# Mutating a minibinder against a Chromobacterium 3'-5' exonuclease

Target, the Chromobacterium 3'-5' exonuclease: MVDMETLSTGVRPIILSIGAVMFDPEAWSTPEEILAAGGFWHANILIEEQIRAGRTADSDTFKWWMSQGREAVEALFTPPPVLLQTAVSQFVSWVGAPHTWKDIEFWSYGAATDIVWLNGALNDSSFPDVPYRNVNCLRTLAKITGVKCPEFGDKHNALHDAVAQAMWVQRCNEALRGMKQSWEAPR

Starting binder: MFLSLDIGDKRVELYYRRKDDGKIHVSLYIIHGDKVYRFDKDIPLDSQKDVFLFVYPVASKFLR

In silico complex, binder last:
Amino acid sequence: MVDMETLSTGVRPIILSIGAVMFDPEAWSTPEEILAAGGFWHANILIEEQIRAGRTADSDTFKWWMSQGREAVEALFTPPPVLLQTAVSQFVSWVGAPHTWKDIEFWSYGAATDIVWLNGALNDSSFPDVPYRNVNCLRTLAKITGVKCPEFGDKHNALHDAVAQAMWVQRCNEALRGMKQSWEAPR
Amino acid sequence: MFLSLDIGDKRVELYYRRKDDGKIHVSLYIIHGDKVYRFDKDIPLDSQKDVFLFVYPVASKFLR
């Protein structure tokens, strides 16, 4: 599960933060189990070089950040920001080398947003896209199942949101198993 | 110019200049019609935190 905080909703935004967790989409996990050692990664991102590289900010997203409480903005500094290239290298080191990605399912709340942004950042550092066959959209799954987001941590913290979204996938998949059982003919 | 955004009837412009001592001089302009409000601060080179803490209280006040 990957979650991003950005300064625009375009195809190549300025990225402020990336949070990611490894999880079993068919399990039922607590936040503590998802946040077990080696099961998560989080980075805050320096913006100066991203602006010079032509990444975007939009007025509505900037205004939205300025309307947030100080705590939400201050979360963008803990941990201290790194260069986008450094963050991408850390992500690849954490997830595994690109030849292993065919065996990994990639989740985001919006595949048309966070995964597109991830691919752009990967490509800027000369890494390939994640395998398109392995991309999964939680937004669609949540609409199909009607399951609501579990509560966890601080909203707009990329790591906390990734944890909540991972749990959300698991609850959606439980609901889907119930639907499939109800659609099957009686034995 | 480093960043320029039109927000309602205002424009926010942010400028960075690297100084000889390694610090960054940051200028924030809020432009509202014929009025220009300018705010300046010297910030350590590696302190994006201090840039945000400079910009946030000013921008949030003018954009509310």

All structures and binding effects here, however believable, are computed rather than measured.

## 1. Binder positions 5, 52 and 57

The starting binder is the first template, meaning the best design so far. Its first-strand Leu5 packs on target Ala57, Asp58 and Phe62. In its helix, Phe52 lies against target Ile47, Leu76 and Phe77, and Pro57 grazes target Arg70. What follows from mutating leucine 5 to arginine, phenylalanine 52 to leucine and proline 57 to lysine?

Predicted affinity decreases sharply, and the mutant cannot be placed reliably. Positive charges beside the target's Phe62 and Arg70 may be responsible, but the three mutations cannot be separated.

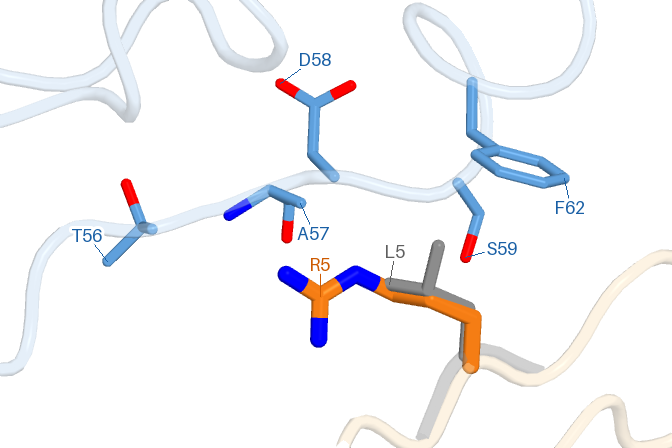
Leucine 5 to arginine, laid onto the template's pose near target Ala57, Asp58 and Phe62, with the old side chain gray, the new one orange and target residues blue. These views use one predicted model apiece and draw its polar contacts as dashes; the text counts only contacts that most of the models share.

## 2. Binder positions 2, 18 and 48

Phe2, on the first strand, brushes target Ile51, and second-strand Arg18 forms a salt bridge with target Glu48. Gln48, in the helix, packs on target Leu46 and Ile47 and hydrogen-bonds to the nearby backbone. How does the binder fare with phenylalanine 2 to asparagine, arginine 18 to aspartate and glutamine 48 to glutamate?

The predicted effect is strongly negative, with no dependable pose. Reversing the charge at position 18 plausibly turns attraction into repulsion.

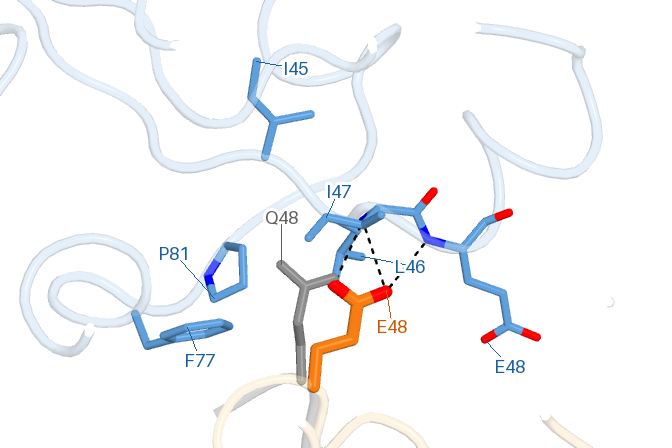
Glutamine 48 to glutamate, with target Ile45, Leu46, Ile47 and Glu48.

## 3. Binder position 2

Given that Phe2 only skims target Ile51, what does phenylalanine 2 to aspartate do alone?

Computed binding goes down, and the pose is uncertain. So light a contact hardly explains this, though aspartate may suit a strand poorly.

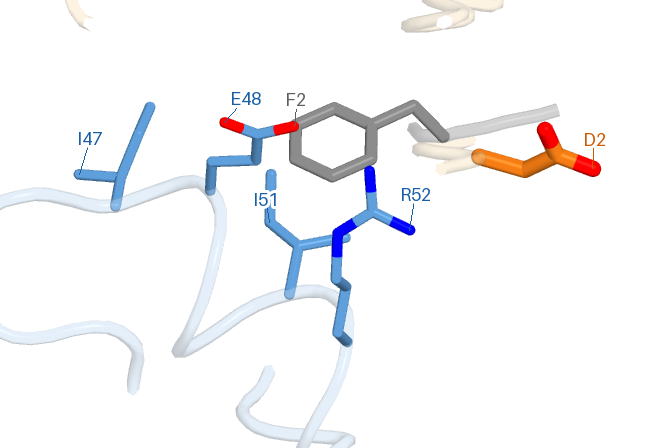
Phenylalanine 2 to aspartate, with target Ile47, Glu48, Ile51 and Arg52.

## 4. Binder positions 16, 48 and 49

Second-strand Tyr16 rests on target Glu48. In the helix, Gln48 holds the target backbone at Ile45 and Ile47, and Lys49 leans on target Phe77. What comes of tyrosine 16 to arginine, glutamine 48 to glutamate and lysine 49 to arginine?

Predicted affinity increases, and this mutant becomes the template. In a shifted pose, Arg16 forms a salt bridge with target Glu48, and Arg49 forms one with target Glu74 while retaining the Phe77 contact. The binder's Glu48 hydrogen-bonds to the backbone of target Ile47 and Glu48. These gains apparently outweigh a like charge near each new residue and the loss of binder Asp6's backbone hydrogen bond to target Ser59.

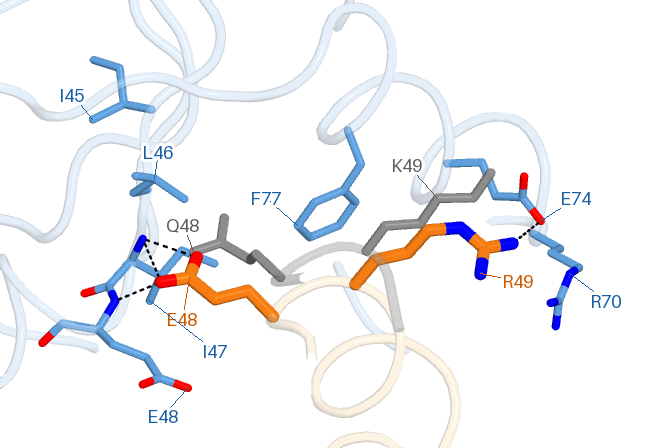
Glutamine 48 to glutamate and lysine 49 to arginine, with target Ile47, Glu48, Glu74 and Phe77.

## 5. Binder positions 2, 48, 56 and 63

Phe2 now grazes target Arg52, and the binder's Glu48 grips the target backbone. Helical Tyr56 covers target Phe62 and Met66, while Leu63, in the tail, meets target Phe62 and Lys63. What is the effect of phenylalanine 2 to tyrosine, glutamate 48 to isoleucine, tyrosine 56 to isoleucine and leucine 63 to lysine?

Predicted affinity is much lower, and no trustworthy pose emerges. Isoleucine's side chain cannot hydrogen-bond, and the new lysine may repel target Lys63; either could contribute.

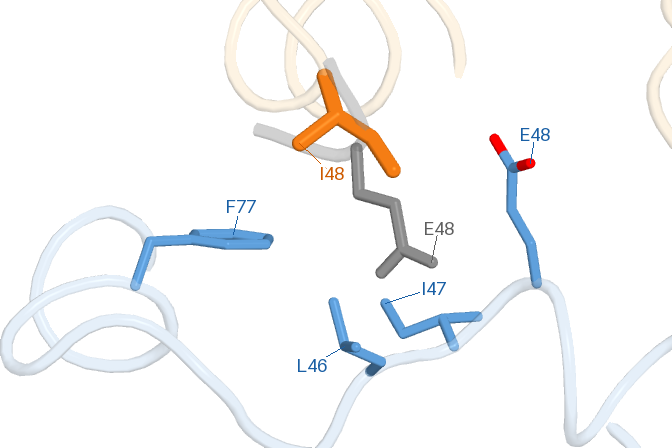
Glutamate 48 to isoleucine, laid onto the template's pose beside target Leu46, Ile47 and Glu48.

## 6. Binder positions 14, 52, 56 and 57

Second-strand Leu14 has no lasting target contact. Phe52 spans target Ile47, Met66, Val73, Leu76 and Phe77, Tyr56 touches target Phe62 and Met66, and Pro57 also meets Met66. What happens with leucine 14 to isoleucine, phenylalanine 52 to alanine, tyrosine 56 to histidine and proline 57 to aspartate?

Computed binding goes up, and all four mutations enter the template. Ile14 reaches target Phe62, Ala52 keeps only target Phe77, and Asp57 forms a salt bridge with target Arg70. His56 packs on target Met66, Arg70 and Val73 and hydrogen-bonds to the Gln68 backbone. The pose shifts again, restoring Asp6's bond to target Ser59. Smaller side chains may let the helix seat better, though no single mutation can take the credit.

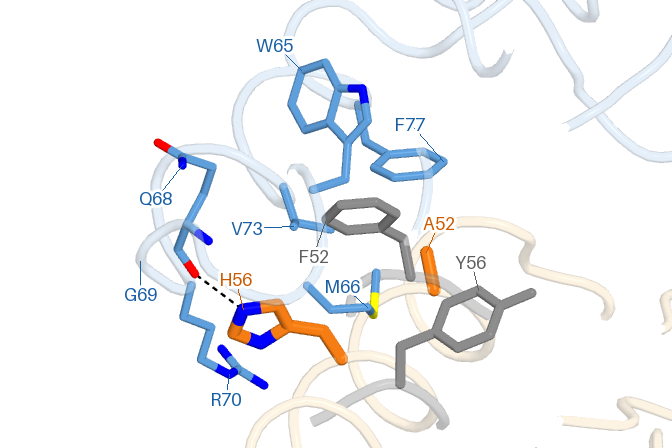
Tyrosine 56 to histidine and phenylalanine 52 to alanine, with the old binder laid onto the new pose near target Met66, Gln68, Arg70, Val73 and Phe77.

## 7. Binder position 64

The terminal Arg64 has no steady partner on the target. What does arginine 64 to asparagine bring?

Predicted affinity is about the same, so the template stays. Asn64 just brushes target Met66 and Ser67, probably too lightly to matter.

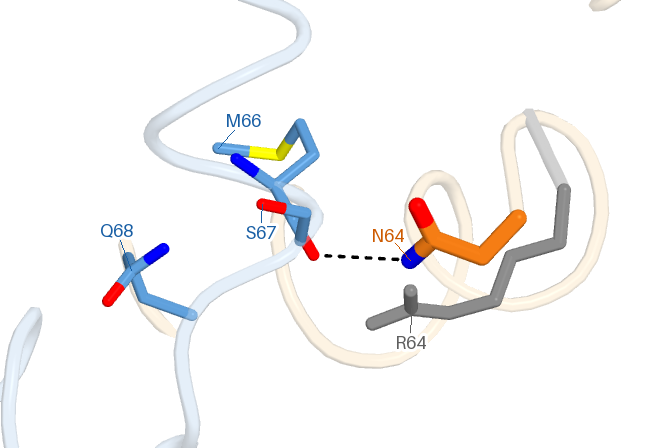
Arginine 64 to asparagine, with target Met66, Ser67 and Gln68.

## 8. Binder positions 5, 12 and 60

Leu5 sits on target Ala57, Asp58 and Phe62. Second-strand Val12 skims that same Phe62, and helical Ser60 skims target Met66. Where do leucine 5 to histidine, valine 12 to glutamate and serine 60 to valine lead?

The predicted effect is negative. His5 lies against target Ser59 and Phe62, while Glu12 and Val60 remain marginal. Binder Ile7 and Ile14 both lose target Phe62, suggesting that the polar newcomers disturb the hydrophobic cluster around it.

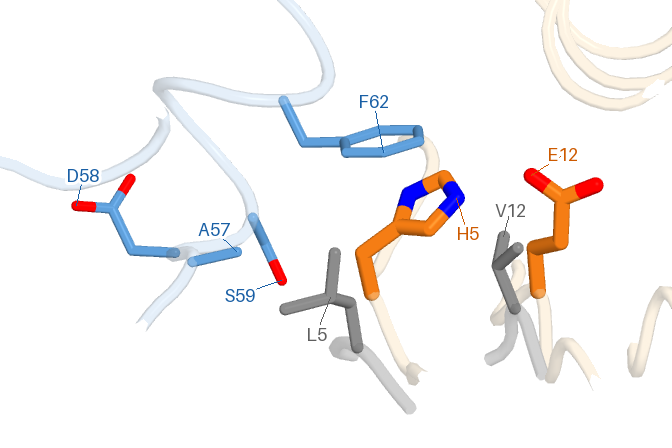
Leucine 5 to histidine and valine 12 to glutamate, with target Ala57, Asp58, Ser59 and Phe62.

## 9. Binder positions 2, 49 and 57

Phe2 grazes target Ile51, while Arg49 and Asp57 form salt bridges with target Glu74 and Arg70, respectively. What results from phenylalanine 2 to tryptophan, arginine 49 to histidine and aspartate 57 to asparagine?

Computed binding hardly moves, and the template is kept. Both bridges disappear, although His49 still touches target Phe77. Trp2 now packs on target Ile47 and Ile51, which may compensate; alternatively, the bridges may be worth little.

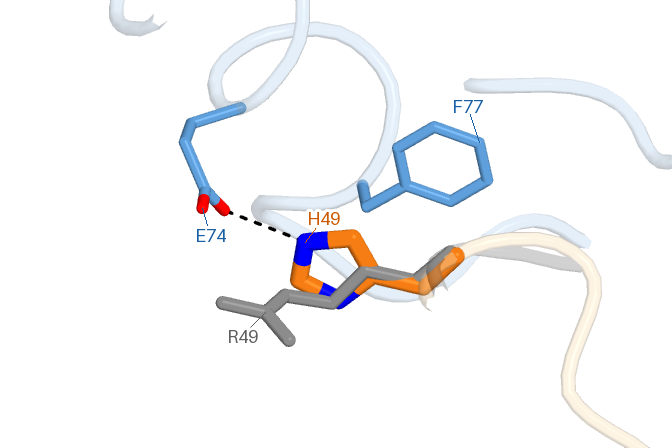
Arginine 49 to histidine, with target Glu74 and Phe77.

## 10. Binder position 48

The binder's Glu48 packs on target Leu46 and Ile47 and hydrogen-bonds to the backbone there, close to the target's own Glu48. How does glutamate 48 to leucine compare?

Predicted affinity decreases. Leu48 packs on target Phe77 instead. The backbone hydrogen bonds seem worth more than relief from the like charge.

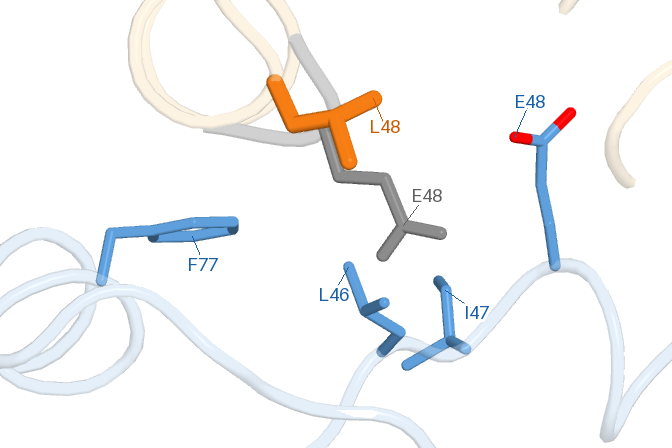
Glutamate 48 to leucine, with target Leu46, Ile47, Glu48 and Phe77.

## 11. Binder position 1

The N-terminal Met1 rests on target Glu48 and Ile51. What does methionine 1 to leucine do?

The predicted effect is neutral, leaving the template in place. Leu1 makes no lasting contact, so this end probably contributes little.

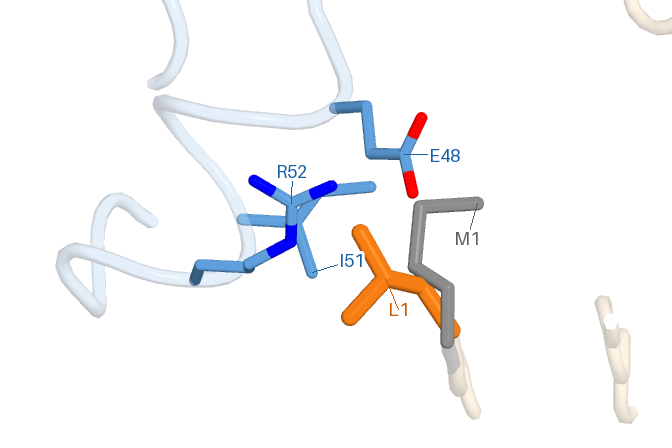
Methionine 1 to leucine, with target Glu48, Ile51 and Arg52.

## 12. Binder positions 1, 28, 48 and 64

Met1 touches target Glu48 and Ile51, and the binder's Glu48 holds the target backbone. Third-strand Leu28 and terminal Arg64 have no steady target contacts. What about methionine 1 to leucine, leucine 28 to valine, glutamate 48 to aspartate and arginine 64 to asparagine?

Predicted affinity is lower. Asp48 touches only target Phe77, apparently too short to reach the backbone, and the other three make no stable contact. Since the terminal mutations are each neutral alone, Asp48 is the likeliest cause, though Val28 cannot be excluded.

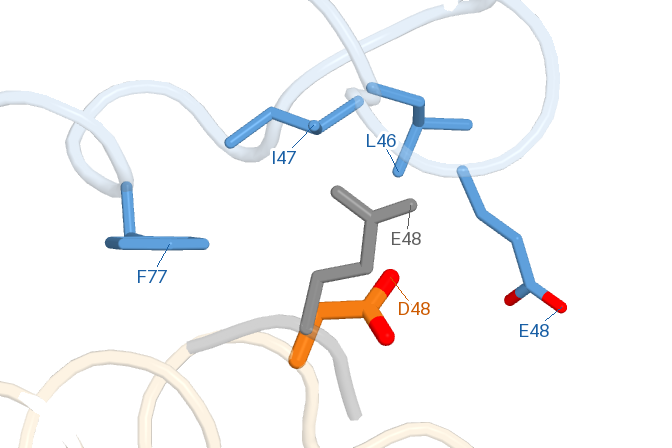
Glutamate 48 to aspartate, with target Leu46, Ile47, Glu48 and Phe77.

## 13. Binder position 7

Ile7, in the loop after the first strand, packs on target Ser59, Phe62 and Lys63. How does isoleucine 7 to phenylalanine fare?

The predicted effect is positive, making this mutant the template. Phe7 has the same partners, so its broad ring probably covers them more fully. His56 also gains a hydrogen bond to the target's Met66 backbone, but that bond appears in neutral and poorer mutants too.

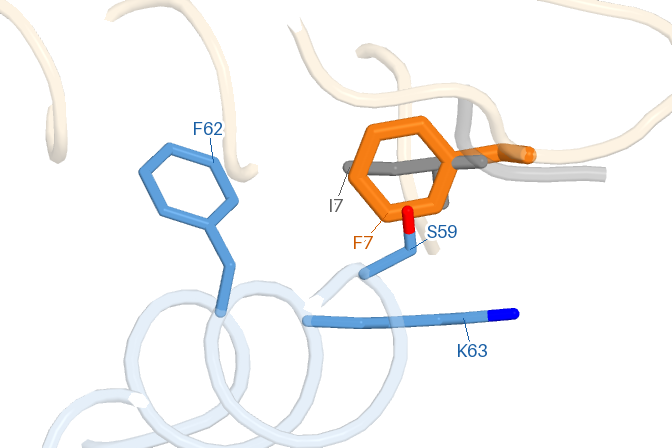
Isoleucine 7 to phenylalanine, with target Ser59, Phe62 and Lys63.

## 14. Binder position 64

Arg64 still lacks a steady target contact. What does arginine 64 to asparagine do in this template?

Computed binding is essentially unchanged, and the mutation is not kept. Asn64 finds no partner, and His56's bond to target Met66 disappears at no evident cost.

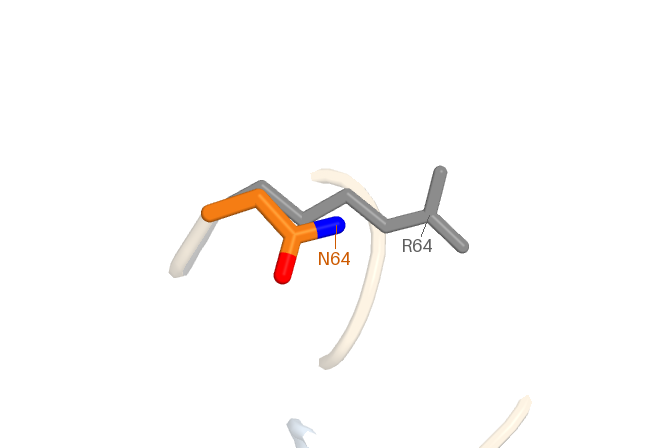
Arginine 64 to asparagine, with no target residue close enough to draw.

## 15. Binder positions 2, 5, 49 and 60

Phe2 brushes target Ile51, and Leu5 packs on target Ala57, Asp58 and Phe62. Arg49 meets target Glu74 and Phe77, and Ser60 touches target Met66. What follows from phenylalanine 2 to aspartate, leucine 5 to tryptophan, arginine 49 to phenylalanine and serine 60 to valine?

Computed binding goes down steeply. Trp5 keeps only target Phe62, Phe49 packs without a salt bridge, and Asp2 and Val60 make only glancing contacts. Asp6 and Phe7 lose target Ser59, and Ile14 loses target Phe62. Bulky tryptophan may pry this patch apart, although Asp2 is also unfavorable alone in mutant 3.

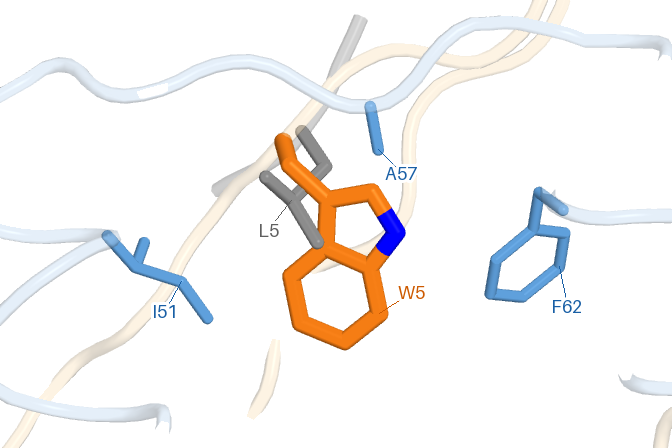
Leucine 5 to tryptophan, with the old binder laid onto the new pose near target Ile51, Ala57 and Phe62.

## What the predictions favor

The best design is mutant 13, which also carries the mutations of mutants 4 and 6. Its modelled interface is confident, and its predicted affinity is far higher than the starting binder's.

Final binder: MFLSLDFGDKRVEIYRRRKDDGKIHVSLYIIHGDKVYRFDKDIPLDSERDVALFVHDVASKFLR

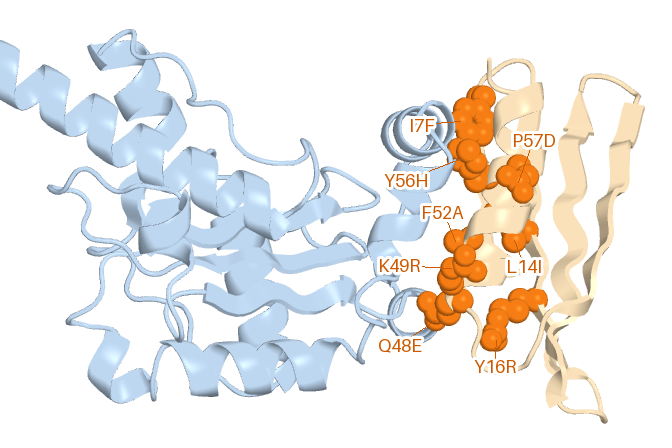
The final complex, with the target pale blue, the binder pale orange and side chains that differ from the start as orange spheres.

The predictions favor hydrophobic cover around target Phe62 and Met66, supplied by binder Leu5, Phe7, Ile14 and Leu63. An aromatic ring at position 7 is the only improvement traced to one mutation. Position 48 appears to need a polar side chain long enough to hydrogen-bond to the backbone near target Ile47, as glutamate does.

Ala52 and His56 suit the helix face, though they are introduced only as part of a group. Binder Arg16, Arg49 and Asp57 complement target Glu48, Glu74 and Arg70, but the last two bridges can be lost when Trp2 is present. The terminal residues tolerate the changes tried.

The predictions argue against aspartate at binder position 2 and leucine at 48. With less certainty, because they come in combinations, they also disfavor aspartate at 18 or 48, lysine at 63, and charged, polar or oversized replacements for Leu5.